The target is a stress-response A/B barrel domain-containing protein.

Target sequence: MDAYHLVRVWQLKPGCTGAELEELMASGYLEMQRWIPGVKHIALVRVGGDGRGRYVLTTTFASYEAYSHWRQVEEEAADYWERYAAIIMQWEQVCSLLEEYAGETVVEVDFGDDVAS

Starting nanobody, numbered sequentially along the chain: EVQLVESGGGLVQPGGSLRLSCAASGFTISDYAVSWVRQAPGKGLEWIGRINRRGVILYNPSLKSLVTISRDNSKNTLYLQMNSLRAEDTATYYCARAPTPGGGFLFALLWNLAYWGQGTTVTVSS

Folding the sequences together gives this model.
Amino acid sequence: MDAYHLVRVWQLKPGCTGAELEELMASGYLEMQRWIPGVKHIALVRVGGDGRGRYVLTTTFASYEAYSHWRQVEEEAADYWERYAAIIMQWEQVCSLLEEYAGETVVEVDFGDDVAS
Amino acid sequence: EVQLVESGGGLVQPGGSLRLSCAASGFTISDYAVSWVRQAPGKGLEWIGRINRRGVILYNPSLKSLVTISRDNSKNTLYLQMNSLRAEDTATYYCARAPTPGGGFLFALLWNLAYWGQGTTVTVSS
């Protein structure tokens, strides 16, 4: 099955710090994602340079079907919302969504390295 | 032209009830997620809740016991029923629509609102 990806670009709100967002990711957001099957990988990237104050959050799903199910749970599952509403509301206080992209892998290469240490 | 017009605000005594309306024009209200948001004097925006295109309602947990959202598709109108009102519920109340139909409502979609009404003011005072 081809992996499917969701990419979201987040902007820190005025008066908020990257440490607040990174803490909330580590202590809350990862737990939310473990609740929904089909998530294979998550990466939160702190953008440097001219993009400072932005974060790129990439979520990789096992398939389009896993992604589609995840979207439905996120939008509509009352028990998911009730369980994680506090985390979601805290996230919304710290940052805003600037961009969202979703798509499948079309080329993937793993350049393995031998570590001489 | 997309428009949202709130009404039903006014002066109400503590413990009272009030129903606010949000009349939509230029779009079909059931095609989008539409939220209620409030702003108390001198405070930031506080998200109250949302109904999505499938009729699924989510609430701010701190307000869930005080409010009820409903939608009448035949009137293209969203409602906010508020009960047991307190002085801290004094605010301007807005309805606001998401920029695109449907989609997931995690995180920023609670605050990613593109079209806003003018607001209706609720004052809770004895």
């Amino acid at each position: 099955m081809d992996a499917y990806h969701l990419v979201r670009v987040w902007q820190l709100k005025p008066g908020c710090t990257g440490a607040e967002l990174e803490e909330l990711m580590a202590s809350g957001y990862l737990e939310m994602q473990r609740w929904i099957p089909g998530v294979k990988h998550i990466a939160l990237v702190r953008v440097g340079g001219d993009g400072r104050g932005r974060y790129v959050l990439t979520t990789t799903f096992a398939s389009y079907e896993a992604y589609s199910h995840w979207r439905q749970v996120e939008e509509e599952a009352a028990d998911y919302w009730e369980r994680y509403a506090a985390i979601i509301m805290q996230w919304e206080q710290v940052c805003s969504l600037l961009e969202e992209y979703a798509g499948e892998t079309v080329v993937e290469v793993d350049f393995g390295d031998d570590v001489a240490s | 032209e997309v428009q949202l017009v709130e009404s039903g605000g006014g002066l109400v005594q503590p413990g009272g009830s009030l129903r606010l309306s949000c009349a939509a024009s230029g779009f079909t209200i059931s095609d989008y997620a539409v939220s209620w948001v409030r702003q108390a004097p001198g405070k930031g925006l506080e998200w109250i809740g949302r109904i999505n295109r499938r009729g699924v309602i989510l609430y701010n947990p701190s307000l869930k016991s005080l409010v009820t959202i409903s939608r009448d598709n035949s009137k293209n109108t969203l409602y906010l029923q508020m009960n047991s009102l307190r002085a801290e519920d004094t605010a301007t109340y807005y309805c606001a629509r998401a920029p695109t139909p449907g989609g997931g409502f995690l995180f920023a979609l609670l605050w990613n609102l593109a079209y806003w009404g003018q607001g209706t003011t609720v004052t809770v005072s004895s």

Every structure and every effect on binding described here is computed, not measured.

## Design 1

With p.Leu58Trp/p.Ala108Arg, predicted affinity falls sharply. Originally, binder Leu58 rests on target Trp81, while binder Ala108 touches target Leu97 and hydrogen-bonds through its backbone to target Glu92. The larger replacements may crowd these sites, but the variant cannot be placed reliably. The starting nanobody remains the working design.

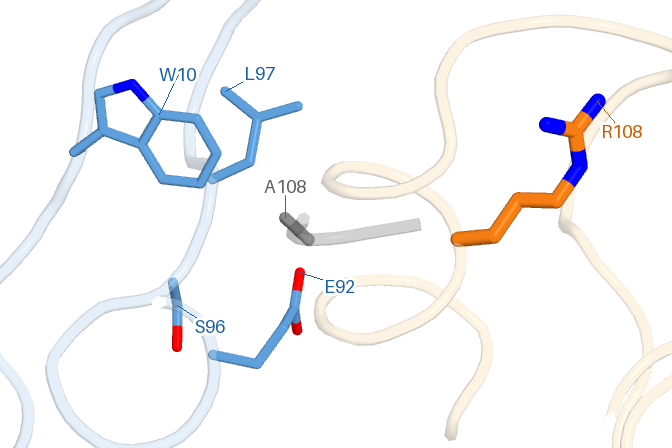
p.Ala108Arg laid onto the earlier pose, with the old side chain gray, the new one orange, and target Trp10, Glu92 and Leu97 blue. Throughout, dashed lines are the polar contacts of just the one model drawn; the description keeps to bonds found in a majority of the models.

## Design 2

The mutations p.Gly103Pro/p.Phe105Tyr leave predicted affinity about the same. Both CDR3 positions previously only grazed the target. Now Pro103 meets target Glu75, and Tyr105 lies against target Arg71 and Glu100, hydrogen-bonding to the latter. These added contacts bring no evident benefit, and neither mutation is kept.

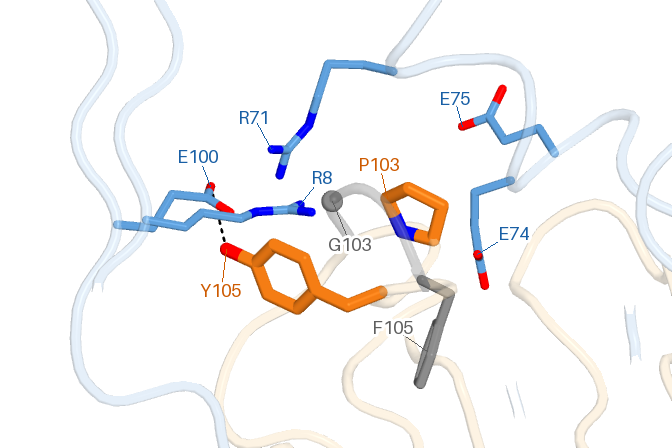
p.Gly103Pro/p.Phe105Tyr beside target Arg71, Glu74, Glu75 and Glu100.

## Design 3

Carrying p.Asn52Tyr/p.Val56His/p.Trp111Tyr, the nanobody is less likely to bind, by the model. Binder Asn52 and Val56 make only marginal contact beforehand, whereas Trp111 touches and hydrogen-bonds to target Glu92. Tyrosine may not reproduce that bond, though no dependable pose emerges to check this. All three are dropped.

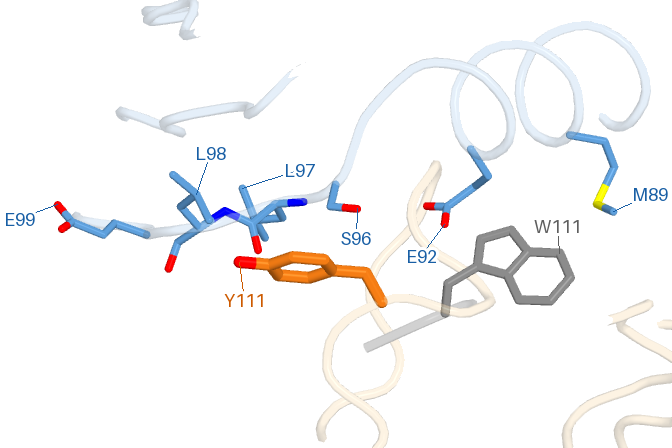
p.Trp111Tyr overlaid on the earlier pose, near target Glu92, Ser96 and Leu97.

## Design 4

Predicted affinity falls with p.Phe105His/p.Leu106Asp. In the working design, Phe105 skims target Glu74, and Leu106 sits against target Glu74 and Ile88. The new pose is uncertain, but aspartate would replace a hydrophobic contact with a negative charge beside a glutamate, a plausible penalty. The pair is discarded.

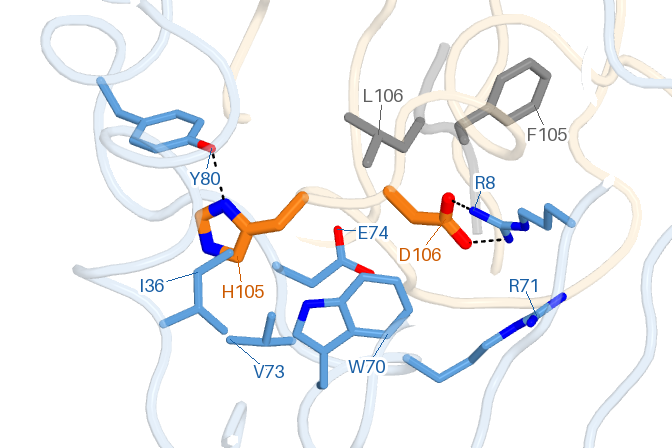
p.Phe105His/p.Leu106Asp with target Arg71, Val73, Glu74 and Tyr80.

## Design 5

For p.Tyr59His/p.Leu106Asp/p.Leu110Asp, the fall in predicted affinity is steep, and no trustworthy pose results. Binder Tyr59 bonds to target Trp81 through its backbone, which histidine could in principle retain. The aspartates are likelier culprits, since they replace leucines near target Glu74 and Glu92 and may be repelled. Nothing carries forward.

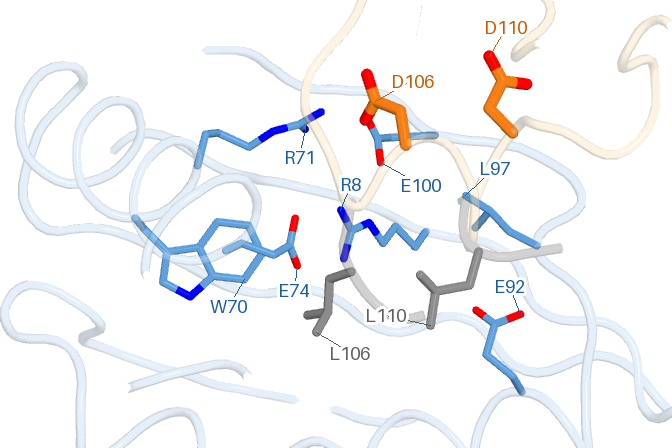
p.Leu106Asp/p.Leu110Asp placed on the earlier pose, with target Arg71, Glu74 and Glu92.

## Design 6

The model finds p.Arg54His/p.Gly103Lys much less likely to bind. Binder Arg54 forms a salt bridge with target Glu76, which a shorter, mostly neutral histidine probably cannot maintain. Binder Lys103 adds bulk where glycine just brushed target Glu75. With the pose unresolved, either could be responsible, and both are set aside.

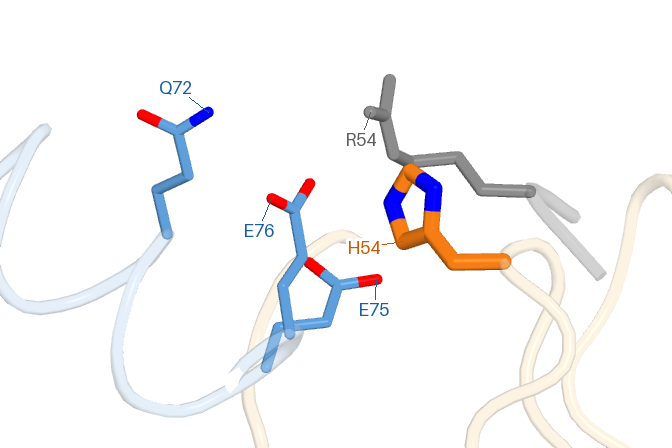
p.Arg54His near target Gln72, Glu75 and Glu76.

## Design 7

Introducing p.Arg50Tyr/p.Phe107Ile lowers predicted affinity. Binder Arg50 had hydrogen-bonded to the backbone of target Glu75, while binder Phe107 nestled among target Trp10, Tyr29, Met32, Ile88 and Trp91. Isoleucine may underfill this aromatic-rich pocket, although the variant's placement is unreliable. The working design stands.

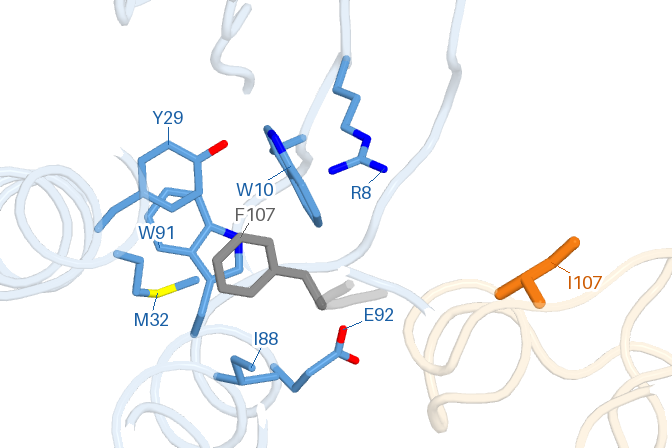
p.Phe107Ile superimposed on the earlier pose, among target Trp10, Tyr29, Met32, Ile88 and Trp91.

## Design 8

With p.Tyr59Ala/p.Phe105Tyr, predicted affinity rises. Binder Ala59 keeps the backbone hydrogen bond to target Trp81, which needs no ring. Binder Tyr105 replaces a glancing contact with packing against target Arg71 and Glu100, plus a backbone hydrogen bond to target Glu74.

Around target Glu75, binder Arg50 loses its hydrogen bond, while binder Asn52 gains one and Arg53 gains a salt bridge. Because Tyr105 also appeared in the neutral Design 2, it cannot take sole credit. Both mutations enter the working design.

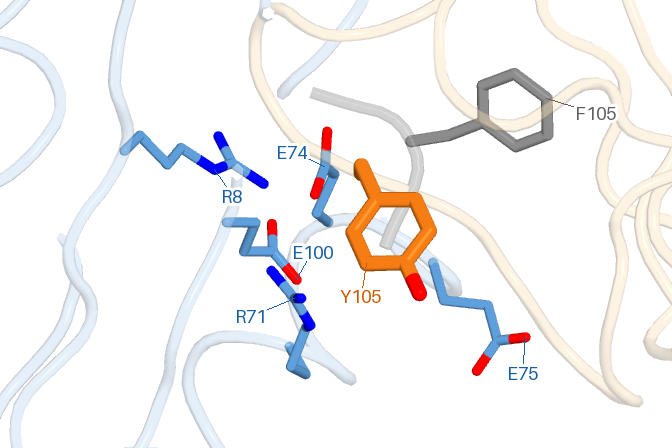
p.Phe105Tyr alongside target Arg71, Glu74 and Glu100.

## Design 9

The combination p.Arg50Tyr/p.Tyr105His/p.Leu109Ile makes binding less likely, by the model. Binder position 50 remains peripheral. The smaller His105 scarcely reaches target Arg71 and Glu74 and loses target Glu100. Binder Ile109 retains contact with target Trp81 and Glu92 but not Ile88. Looser packing may explain the decline, and the mutations are dropped.

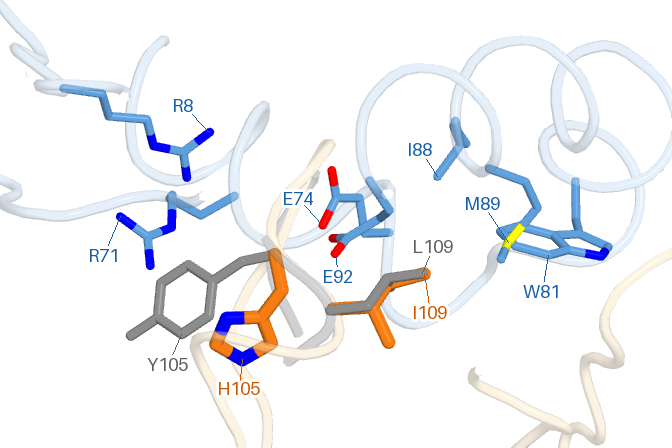
p.Tyr105His/p.Leu109Ile with target Arg71, Glu74, Trp81 and Ile88.

## Design 10

Predicted affinity falls heavily with p.Arg50Tyr/p.Ala59Phe/p.Leu109Arg. Binder Leu109 had covered target Trp81 and Ile88, a hydrophobic surface where arginine's charge would be costly to bury. That remains an inference, given two other mutations and no credible pose. Design 8 stays the working design.

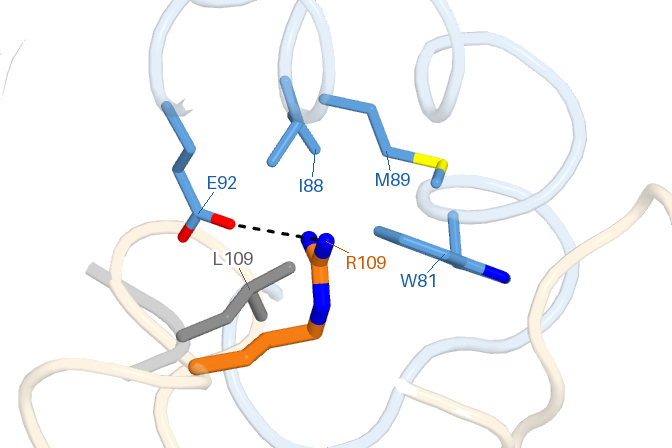
p.Leu109Arg near target Trp81, Ile88, Met89 and Glu92.

## Design 11

Carrying p.Asn52Ser/p.Ala108Gln/p.Trp111Asp, the nanobody is more likely to bind, by the model. Binder Ser52 hydrogen-bonds to target Glu76, replacing asparagine's bond to the backbone of target Glu75. Binder Gln108 keeps alanine's contact with target Leu97 and also reaches target Trp10.

Binder Asp111 trades tryptophan's packing against target Leu97 and Glu100 for a salt bridge with target Lys13 and a backbone hydrogen bond to target Glu92. Together, the gains apparently outweigh that glutamate's nearby like charge and some lost packing on target Met89 and Arg71. All three mutations are kept.

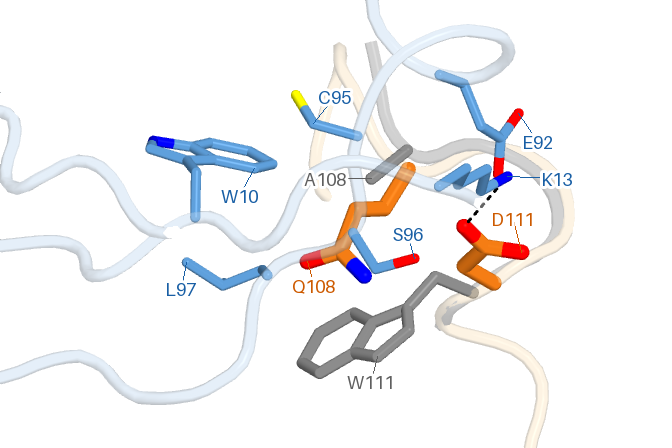
p.Ala108Gln/p.Trp111Asp with the old binder laid onto the new pose, beside target Trp10, Lys13, Glu92 and Leu97.

## Design 12

The pair p.Leu109Phe/p.Asp111Glu sends predicted affinity far down. Binder Phe109 extends its packing from target Trp81 to Ile88, Met89 and Glu92. Binder Glu111 preserves the bridge to target Lys13 and adds a hydrogen bond to target Ser96. Although binder Tyr105 loses a hydrogen bond to target Glu100, the contacts do not explain so large a fall. Neither mutation is retained.

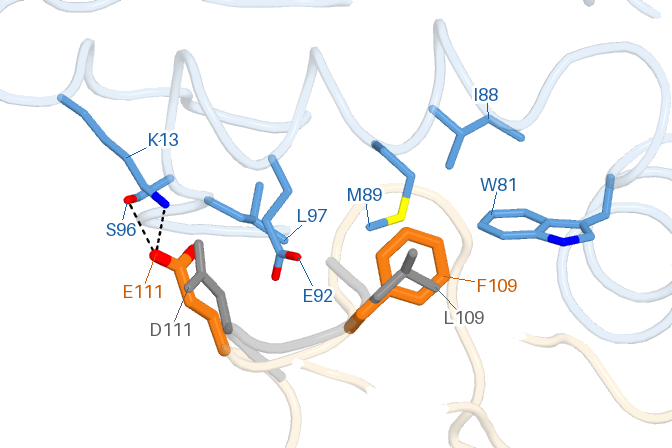
p.Leu109Phe/p.Asp111Glu with target Lys13, Trp81, Met89 and Ser96.

## Design 13

After p.Ala59Tyr/p.Gln108Gly/p.Asp111Glu, modelled binding is far less likely. Binder Tyr59 keeps the backbone bond to target Trp81. Binder Gly108 gains one to target Glu92 but gives up target Trp10 and Leu97, while binder Glu111 exchanges target Lys13 for Ser96. Among other shifts, binder Arg53 loses its bridge to target Glu75. These losses may outweigh the gains, and Design 11 remains the working design.

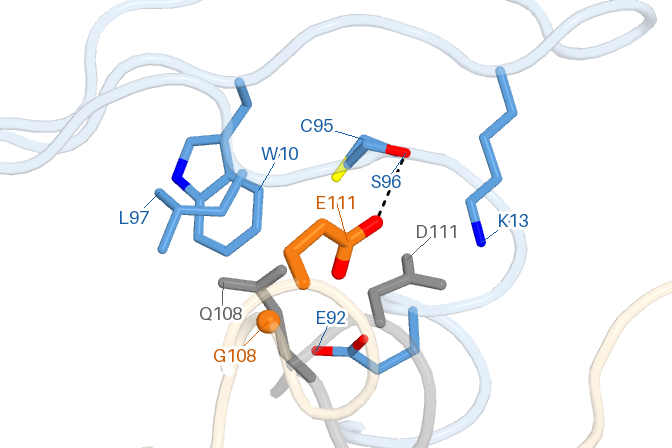
p.Gln108Gly/p.Asp111Glu near target Trp10, Lys13, Ser96 and Leu97.

## Design 14

With p.Phe107Ser/p.Asp111Trp, predicted affinity plunges and the pose becomes uncertain. Binder Ser107 is too small and polar to replace the ring against target Tyr29, Met32, Ile88 and Trp91, and tryptophan cannot form a salt bridge with target Lys13. Since earlier working designs tolerated Trp111, the vacated pocket is the stronger suspect. Both are rejected.

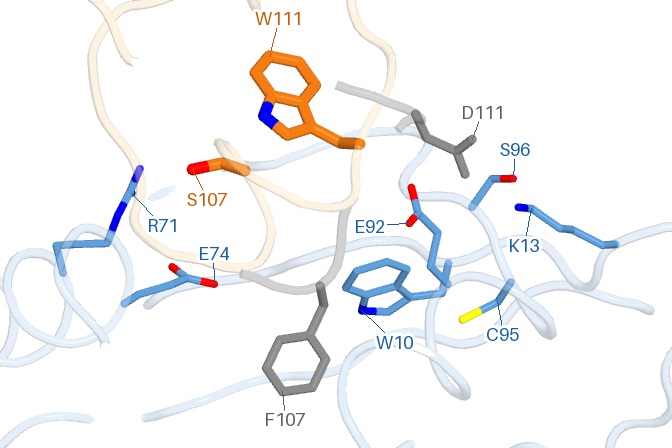
p.Phe107Ser/p.Asp111Trp mapped onto the earlier pose, with target Trp10, Lys13, Glu74 and Glu92.

## Design 15

Predicted affinity rises with p.Leu58Arg/p.Leu106Thr. Binder Arg58 retains leucine's contact with target Trp81 and adds hydrogen bonds to the backbone of target Glu74, Glu75 and Ala77, a role suited to arginine's several donors. Binder Thr106 loses target Ala77 but still touches target Glu74 and Ile88, and now bonds to that glutamate's backbone. The new bonds may offset losses elsewhere, including the bridge from binder Arg53 to target Glu75. Both mutations are kept.

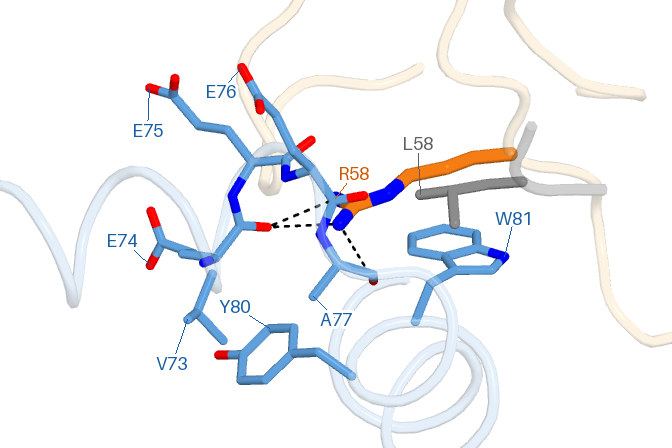
p.Leu58Arg beside target Glu74, Glu75, Glu76, Ala77 and Trp81.

## What the predictions favor

Design 15 is the best overall, with predicted affinity far above the start. It carries p.Asn52Ser/p.Leu58Arg/p.Tyr59Ala/p.Phe105Tyr/p.Leu106Thr/p.Ala108Gln/p.Trp111Asp.

Final sequence: EVQLVESGGGLVQPGGSLRLSCAASGFTISDYAVSWVRQAPGKGLEWIGRISRRGVIRANPSLKSLVTISRDNSKNTLYLQMNSLRAEDTATYYCARAPTPGGGYTFQLLDNLAYWGQGTTVTVSS

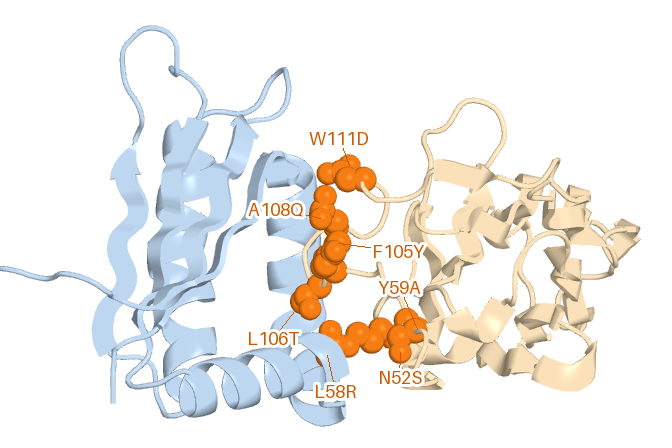
The final complex, with the target pale blue, the binder pale orange and side chains that differ from the start as orange spheres.

Because mutations always came in groups, preferences at single positions are inferred. The predictions favor a hydrophobic center, with binder Phe107 filling the aromatic-rich pocket and binder Leu109 against target Trp81 and Met89. Framework residues Trp47, Asn60 and Pro61 add packing along that target helix.

Around this center, they favor matched charges: binder Arg54 with target Glu76, binder Lys64 with target Glu82, and binder Asp111 with target Lys13. Hydrogen-bond donors at binder positions 58 and 106 suit the target backbone around Glu74. Binder position 59 bonds through its own backbone, so alanine suffices, while binder Gln108 supplies packing on target Leu97.

The predictions disfavor designs that remove the ring at binder position 107, put aspartate at 106 or 110, replace Arg54 or Leu109, or lengthen Asp111 to glutamate, even when new contacts appear.